# Side-chain replacements in a nanobody against a DUF4440 domain-containing protein

The target was a DUF4440 domain-containing protein from a Rhodospirillaceae bacterium.

Target sequence: MSERDAVLFCNDAFYAAFAGRDVDAMESLWAKVDDVSVIHPGWEPLFGRDAVIESWVGILSNENSPAIECRAARAVVRGESATVVCFEEIEGNFLVATNLFVKQDGAWRMTHHQAAPTSGRPSPEDQDQPPSIN

Starting nanobody, numbered sequentially along the chain: QVQLQESGGGLVQAGGSLRLSCAASGSVSNIYFRTWYRQAPGKQREWVATMLFDGGTRYASSVEGRFTLSRDNAKNTVYLQMNSLKPEDTAVYYCNLFQGLALYWGQGTQVTVSS

Structure prediction before any mutation:
């Protein structure tokens, strides 16, 4: 498995943890360092691992939190850092997301998530297909 | 918390028109999108039209040219003007609103188009 494929697999695991409302999986995906951050749609930026994990606990337990599906993910790996850009589909509407990863103890772990509104939509030609986990 | 109230549904003959309203109340702030969906009996809910954060609009191909979104920001309301209605437009129409990584749904309003 290439490093790009490993990063895309970890990106898919992030959206699977969200879909499953799996707080333990979500916490394990985030790097075990304090210099992580998140910008949720419409929120002020949050800095620090405690604040980031607390935000996910709240979001994953919120009954109004939407189902989100990742579309057209593209990964760029630069040494032990990686960037994934993708669309997030919510009931036929889209956000764009930037997910940053670092390699920590042989595993890719998230250090930043940011999602923003967009008028754009993914095209079939832009899709990278992560390995299927089914 | 955000609450949505749809109104304007009813019975109409084919070729007629209806205007649906979706009024938002509560802690409304930075709305990213407001969307109409419809669900006919025995079918999956389908996307109809979206008003984006900047006021832009998008429509499903099945309704484009016949349905028009508009808004009244003072009332936190979006409208769906439905013209040239067809029997296949019969459904419960739902609006939703997305803000702050949360979706809020209305209760739905019935639209029935008789032939």
């Amino acid at each position: 498995m290439s490093e790009r494929d490993a990063v895309l697999f970890c990106n898919d695991a992030f959206y699977a943890a969200f879909a499953g409302r799996d707080v333990d999986a979500m916490e394990s995906l985030w790097a075990k360092v304090d210099d992580v951050s998140v910008i949720h749609p419409g929120w002020e930026p949050l800095f620090g691992r405690d604040a980031v994990i607390e935000s996910w606990v709240g979001i994953l337990s919120n009954e109004n939190s939407p189902a989100i599906e990742c579309r057209a993910a593209r990964a760029v790996v630069r040494g032990e850092s990686a960037t994934v850009v993708c669309f997030e589909e919510i009931e036929g509407n889209f956000l764009v997301a930037t997910n940053l990863f670092v390699k920590q103890d042989g595993a890719w772990r998230m250090t930043h998530h940011q999602a923003a509104p967009t008028s754009g939509r993914p095209s079939p030609e832009d899709q990278d297909q992560p390995p299927s986990i089914n | 918390q955000v609450q949505l109230q749809e109104s304007g549904g009813g019975l109409v003959q084919a070729g007629g028109s209806l205007r649906l309203s979706c009024a938002a109340s509560g802690s409304v702030s930075n709305i990213y999108f407001r969307t109409w969906y419809r669900q006919a009996p025995g079918k999956q809910r389908e996307w109809v039209a979206t008003m984006l954060f900047d006021g832009g609009t998008r429509y499903a191909s099945s309704v484009e040219g016949r349905f028009t979104l508009s808004r009244d920001n003072a009332k936190n309301t979006v409208y769906l003007q439905m013209n040239s209605l067809k029997p296949e437009d019969t459904a419960v129409y739902y609006c939703n609103l997305f803000q702050g990584l949360a979706l809020y749904w209305g209760q739905g309003t019935q639209v029935t188009v008789s032939s």

All structures and effects were derived by comparing computed models of the complex, and none was measured.

Step 1. The first replacement was F33W, and predicted affinity for the target was maintained. In the binder's CDR1, F33 had rested against target N93 and L95. Tryptophan kept both and extended to I90 and F94. These target strands evidently had room for a larger ring, though the wider contact brought no clear benefit. The starting design remained the reference.

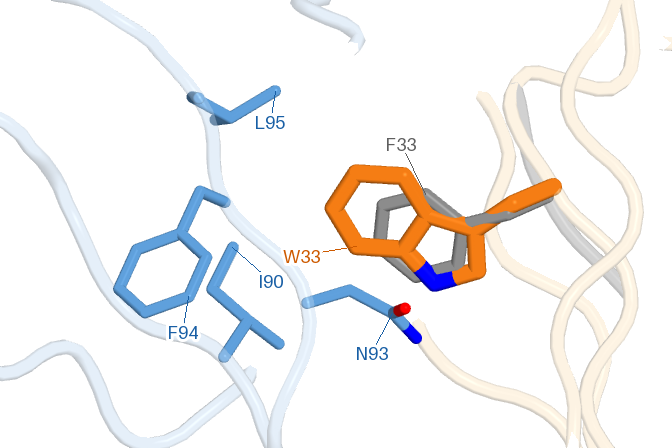
F33W beside target I90, N93, F94 and L95, with the old side chain in gray, the new one in orange and target residues in blue. These views use one predicted model apiece and draw its polar contacts as dashes; only those that persist from model to model count as bonds in the text.

Step 2. F33H+F98Y+L101R was flagged as a possible affinity loss. Histidine at binder position 33 gave up target L95 and hydrogen-bonded to the T118 backbone, while tyrosine at 98 kept the phenylalanine's contacts. Arginine at 101, in CDR3, reached beyond target P41 and I59 to F18 and H40, adding a salt bridge to E88 and a hydrogen bond to H113. Elsewhere, the binder gained some contacts but lost others with target L95, I90 and N64. The new polar bonds may not have repaid the cost of burying polar groups, but no single replacement could be blamed. The reference stood.

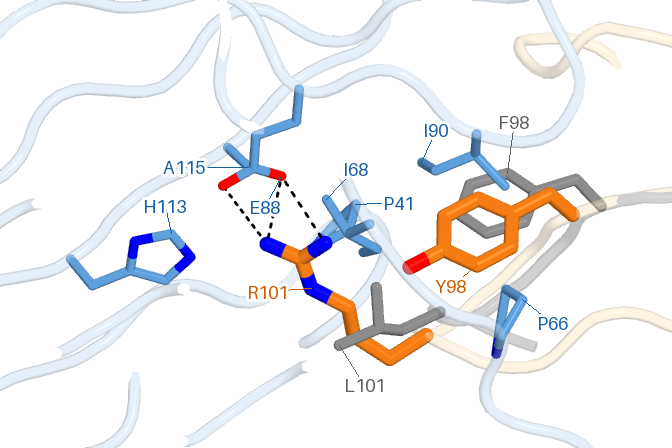
L101R and F98Y with target P41, P66, I68, E88, I90, H113 and A115.

Step 3. The R58V+L103Y variant was expected to bind less tightly than the reference. In CDR2, valine still touched target S119 but lacked the arginine's hydrogen bond to its backbone. Tyrosine at 103 preserved the leucine's contacts and added a hydrogen bond to the target I90 backbone. Despite a few gains nearby, binder F98, Y104 and W105 lost contact with target L95, N64 and E91, respectively. The bulkier ring may have shifted CDR3, although its effect was not isolated. Neither replacement was kept.

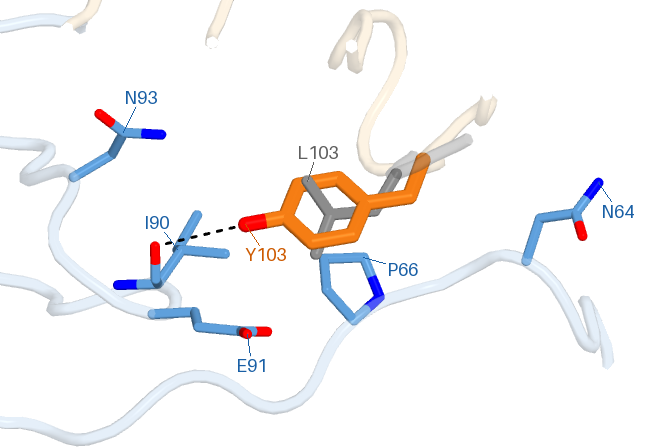
L103Y with target N64, P66, I90, E91 and N93.

Step 4. With T35L+L101H+L103S, predicted binding went down sharply. The complex could not be modelled reliably, so only the old contacts offered clues. Binder T35 had hydrogen-bonded to target N93, which a leucine side chain cannot do. L101 had lain against target P41 and I59, and L103 against P66 and I90. Removing a polar partner while making these hydrophobic positions more polar was plausibly too disruptive, and the variant was dropped.

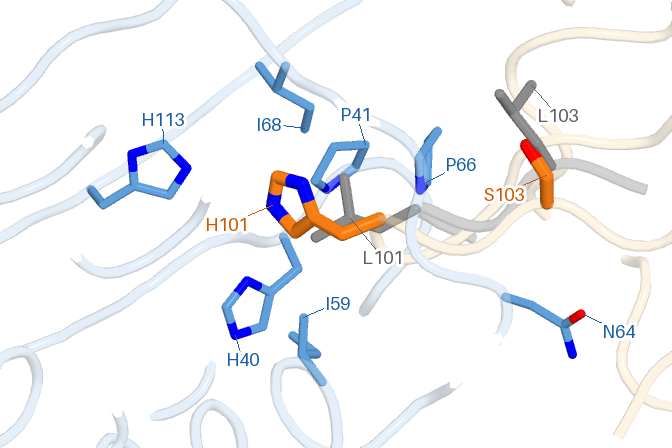
L101H and L103S with target H40, P41, I59, N64, P66, I68 and H113.

Step 5. For F33G+L52R, predicted affinity worsened greatly, again without a trustworthy binding arrangement. Glycine removed the ring that had covered target N93 and L95. Arginine put a long, charged side chain in CDR2, where leucine had touched target S119. Either change could have unsettled the interface, and the reference was unchanged.

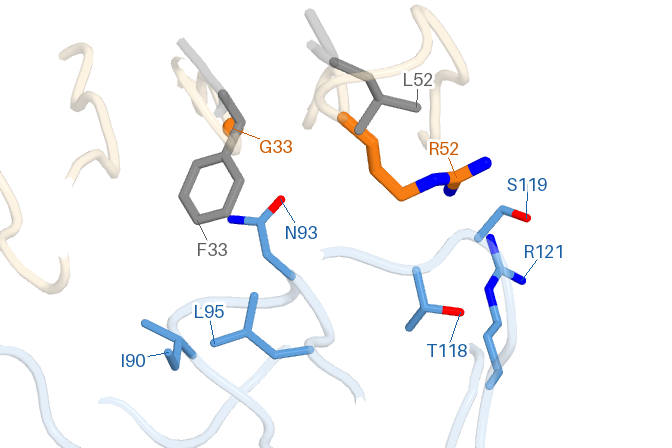
L52R and F33G with target I90, N93, L95, T118, S119 and R121.

Step 6. L101M was flagged as a possible affinity gain. Methionine retained the leucine's contacts with target P41 and I59 and also reached F18 and H40. Arginine had reached these residues too, but methionine did so without a charge. A flexible, nonpolar chain therefore seemed to suit this largely hydrophobic site. The variant became the reference.

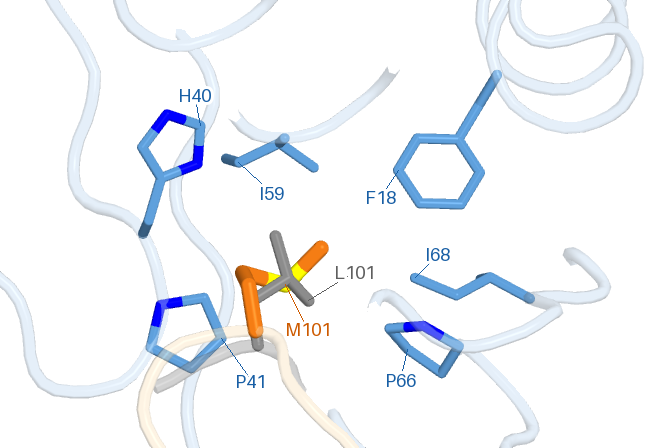
L101M with target F18, H40, P41, I59, P66 and I68.

Step 7. The F98V variant was predicted to hold the target less tightly than the reference. In CDR3, F98 had spanned target P41, P66, I90 and L95, whereas valine reached only I90. Binder Y32 and T50 also lost some packing. Since valine is hydrophobic too, the likely problem was that it was too small to fill the space. F98 was retained.

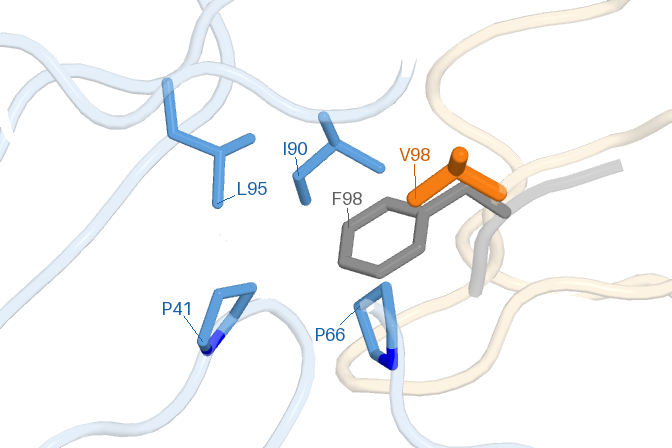
F98V with target P41, P66, I90 and L95.

Step 8. When F53M was made, modelled binding stayed put. The CDR2 phenylalanine had leaned on target P117, which methionine only grazed. Loosening this contact had little effect, suggesting that it contributed little. The reference kept F53.

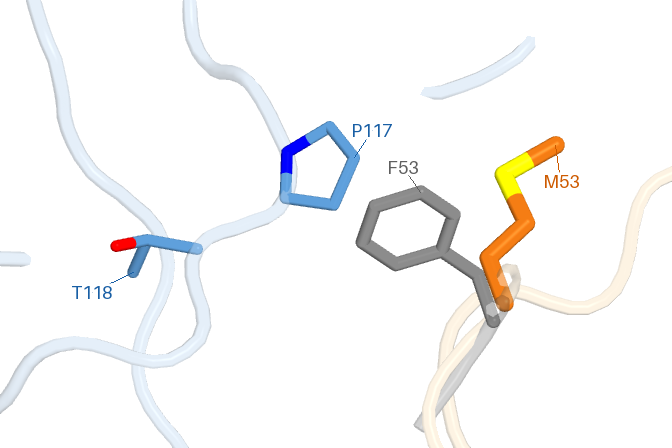
F53M with target P117 and T118.

Step 9. After F33L, computed affinity was about the same. Leucine stayed against target N93 but no longer reached L95. Binder W47 gained a hydrogen bond to N93 and M101 gained contact with P66, while Y32, L52 and R58 each gave up an interaction. These shifts may have balanced out. Together with step 1, this suggested that position 33 tolerated sizeable hydrophobic side chains of different shapes. The replacement was not adopted.

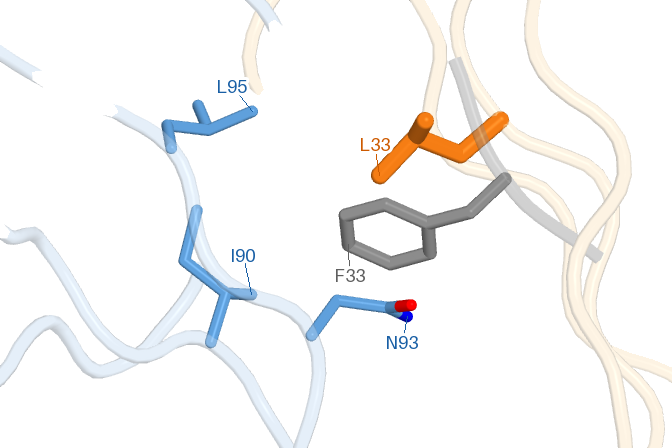
F33L with target I90, N93 and L95.

Step 10. N30V was flagged as probably neutral for affinity. The CDR1 asparagine had only brushed target G42, and valine made no lasting contact. A position on the rim of the interface apparently had little to lose, and N30 stayed.

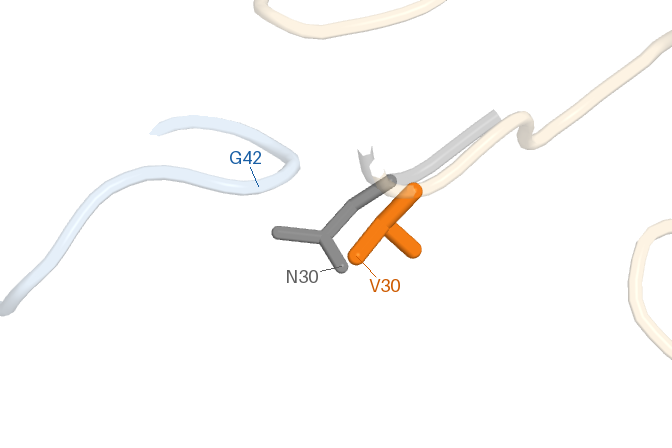
N30V with target G42.

Step 11. The Y32L+R58Q variant was expected to bind more tightly than the reference. Leucine at 32 kept target P41 and P117 but surrendered L95 and G42, including a hydrogen bond to the G42 backbone. Binder R58 had sat close to target R121, placing like charges together. Neutral glutamine instead hydrogen-bonded to R121 and to the S119 backbone. Relief of repulsion was a plausible explanation, but the earlier loss with R58V+L103Y showed that removing this charge did not guarantee a gain, and Y32L may also have contributed. Both replacements entered the reference.

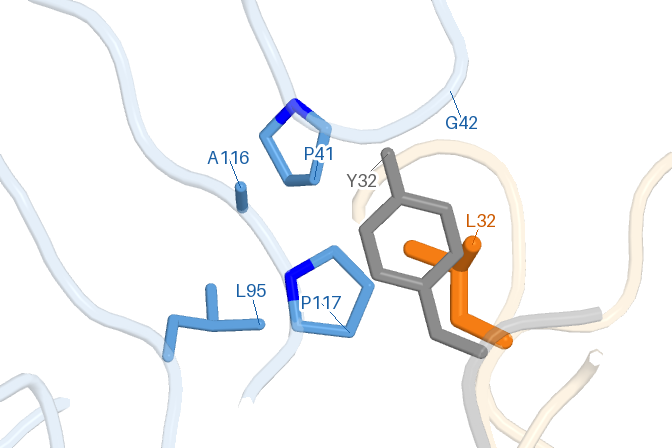
Y32L with target P41, G42, L95, A116 and P117.

Step 12. On making L32M+T35E+Y104W, predicted binding fell steeply. Each new side chain kept its predecessor's partners: target P41 and P117 for position 32, N93 for 35, and N64 for 104. However, binder F33 slipped off target L95 and P117, and Q58 lost its bond to R121. Glutamate at 35 may have been costly because it brought a charge into the interface without a salt bridge, though it was not tested alone. The variant was set aside.

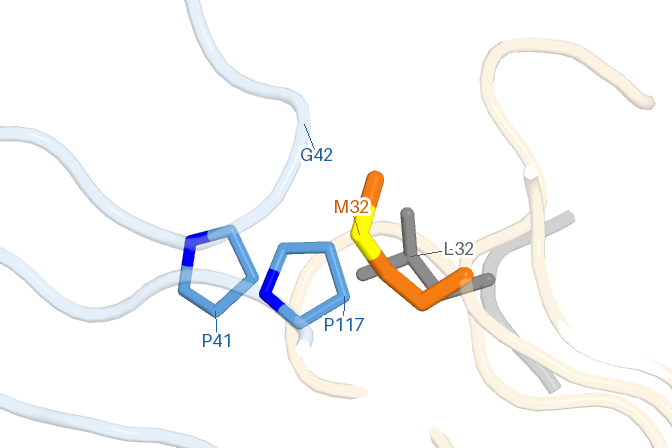
L32M with target P41, G42 and P117.

Step 13. With T50D+L103I, predicted affinity worsened markedly. Aspartate in CDR2 still hydrogen-bonded to target N93, and isoleucine preserved the leucine's contacts with N64, P66 and I90. Binder Q58 lost its bond to the target S119 backbone, while G100 gained one to W43. These small changes did not explain so large a loss. As in step 12, an acid had been placed beside N93, where shedding its bound water could have been expensive. The reference held.

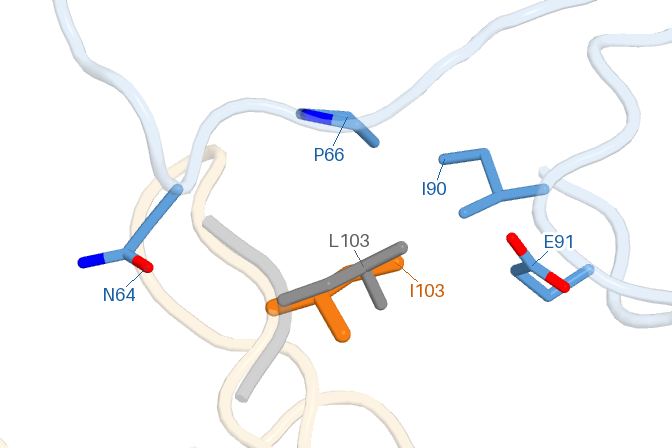
L103I with target N64, P66, I90 and E91.

Step 14. L32V+F33W+Q58L was flagged as a possible gain in affinity. Valine still met target P41 and P117, and tryptophan added I90 to the phenylalanine's contacts. Leucine at 58 traded the glutamine's hydrogen bonds for packing against target S119, so those bonds appeared dispensable. Binder M101 also regained target H40. F33W alone had been neutral in the starting design. The smaller neighbor at 32 may have helped the ring settle, but the credit could not be divided. All three replacements were carried forward.

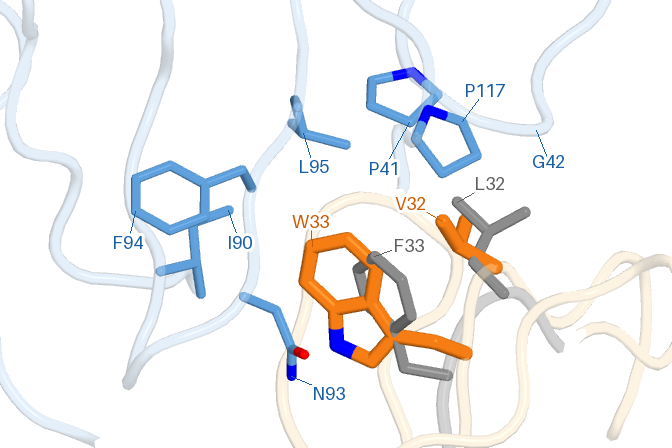
F33W and L32V with target P41, G42, I90, N93, F94, L95 and P117.

Step 15. The I31V+G100E variant was predicted to bind about as well as the reference. Neither isoleucine nor valine at CDR1 position 31 engaged the target consistently. In CDR3, glutamate skimmed target W43 just as glycine had. Both side-chain positions seemed peripheral, and the replacements were not kept.

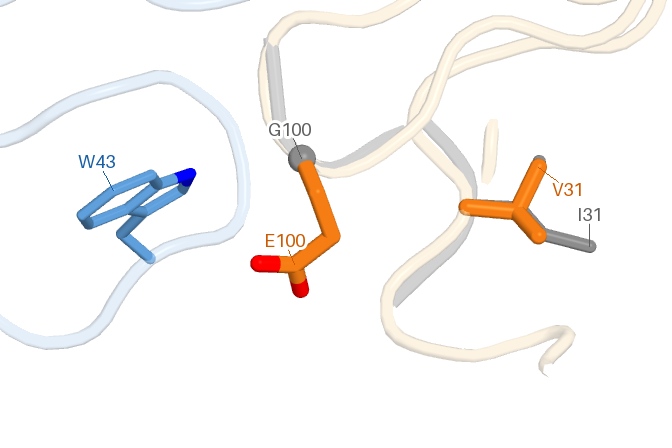
G100E and I31V with target W43.

The best design came from step 14 and differed from the start by Y32V+F33W+R58L+L101M. Its modelled interface was confident, and its predicted binding was far better than that of the starting nanobody.

Final sequence: QVQLQESGGGLVQAGGSLRLSCAASGSVSNIVWRTWYRQAPGKQREWVATMLFDGGTLYASSVEGRFTLSRDNAKNTVYLQMNSLKPEDTAVYYCNLFQGMALYWGQGTQVTVSS

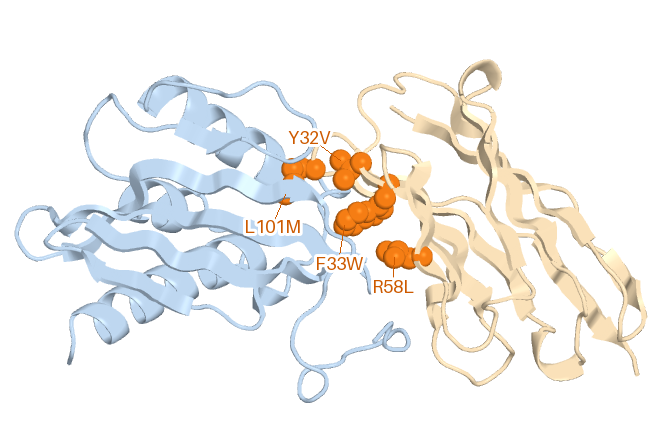
The final complex, with the target in pale blue, the binder in pale orange and the side chains that differ from the start as orange spheres.

Overall, the predictions favored hydrophobic side chains that fitted the target's nonpolar surface. These were methionine at binder position 101 against target F18, H40, P41 and I59, a large ring at 98 over P66, I90 and L95, and leucine at 103 beside P66 and I90. A sizeable hydrophobic residue suited position 33, and the best design paired tryptophan there with a small aliphatic residue at 32 and an uncharged one at 58, near target R121.

The favored designs also kept their polar anchors: binder T35 and T50 bonded to target N93, and the L103 backbone to N64. Framework residues Y37, R45 and W105 engaged target E91 but were never varied. Binder positions 30, 31, 53 and 100 were indifferent to the replacements tried. The predictions argued against shrinking F98 and, less certainly because the replacements came in groups, against acids at 35 or 50, glycine at 33, and polar side chains at 101 or 103.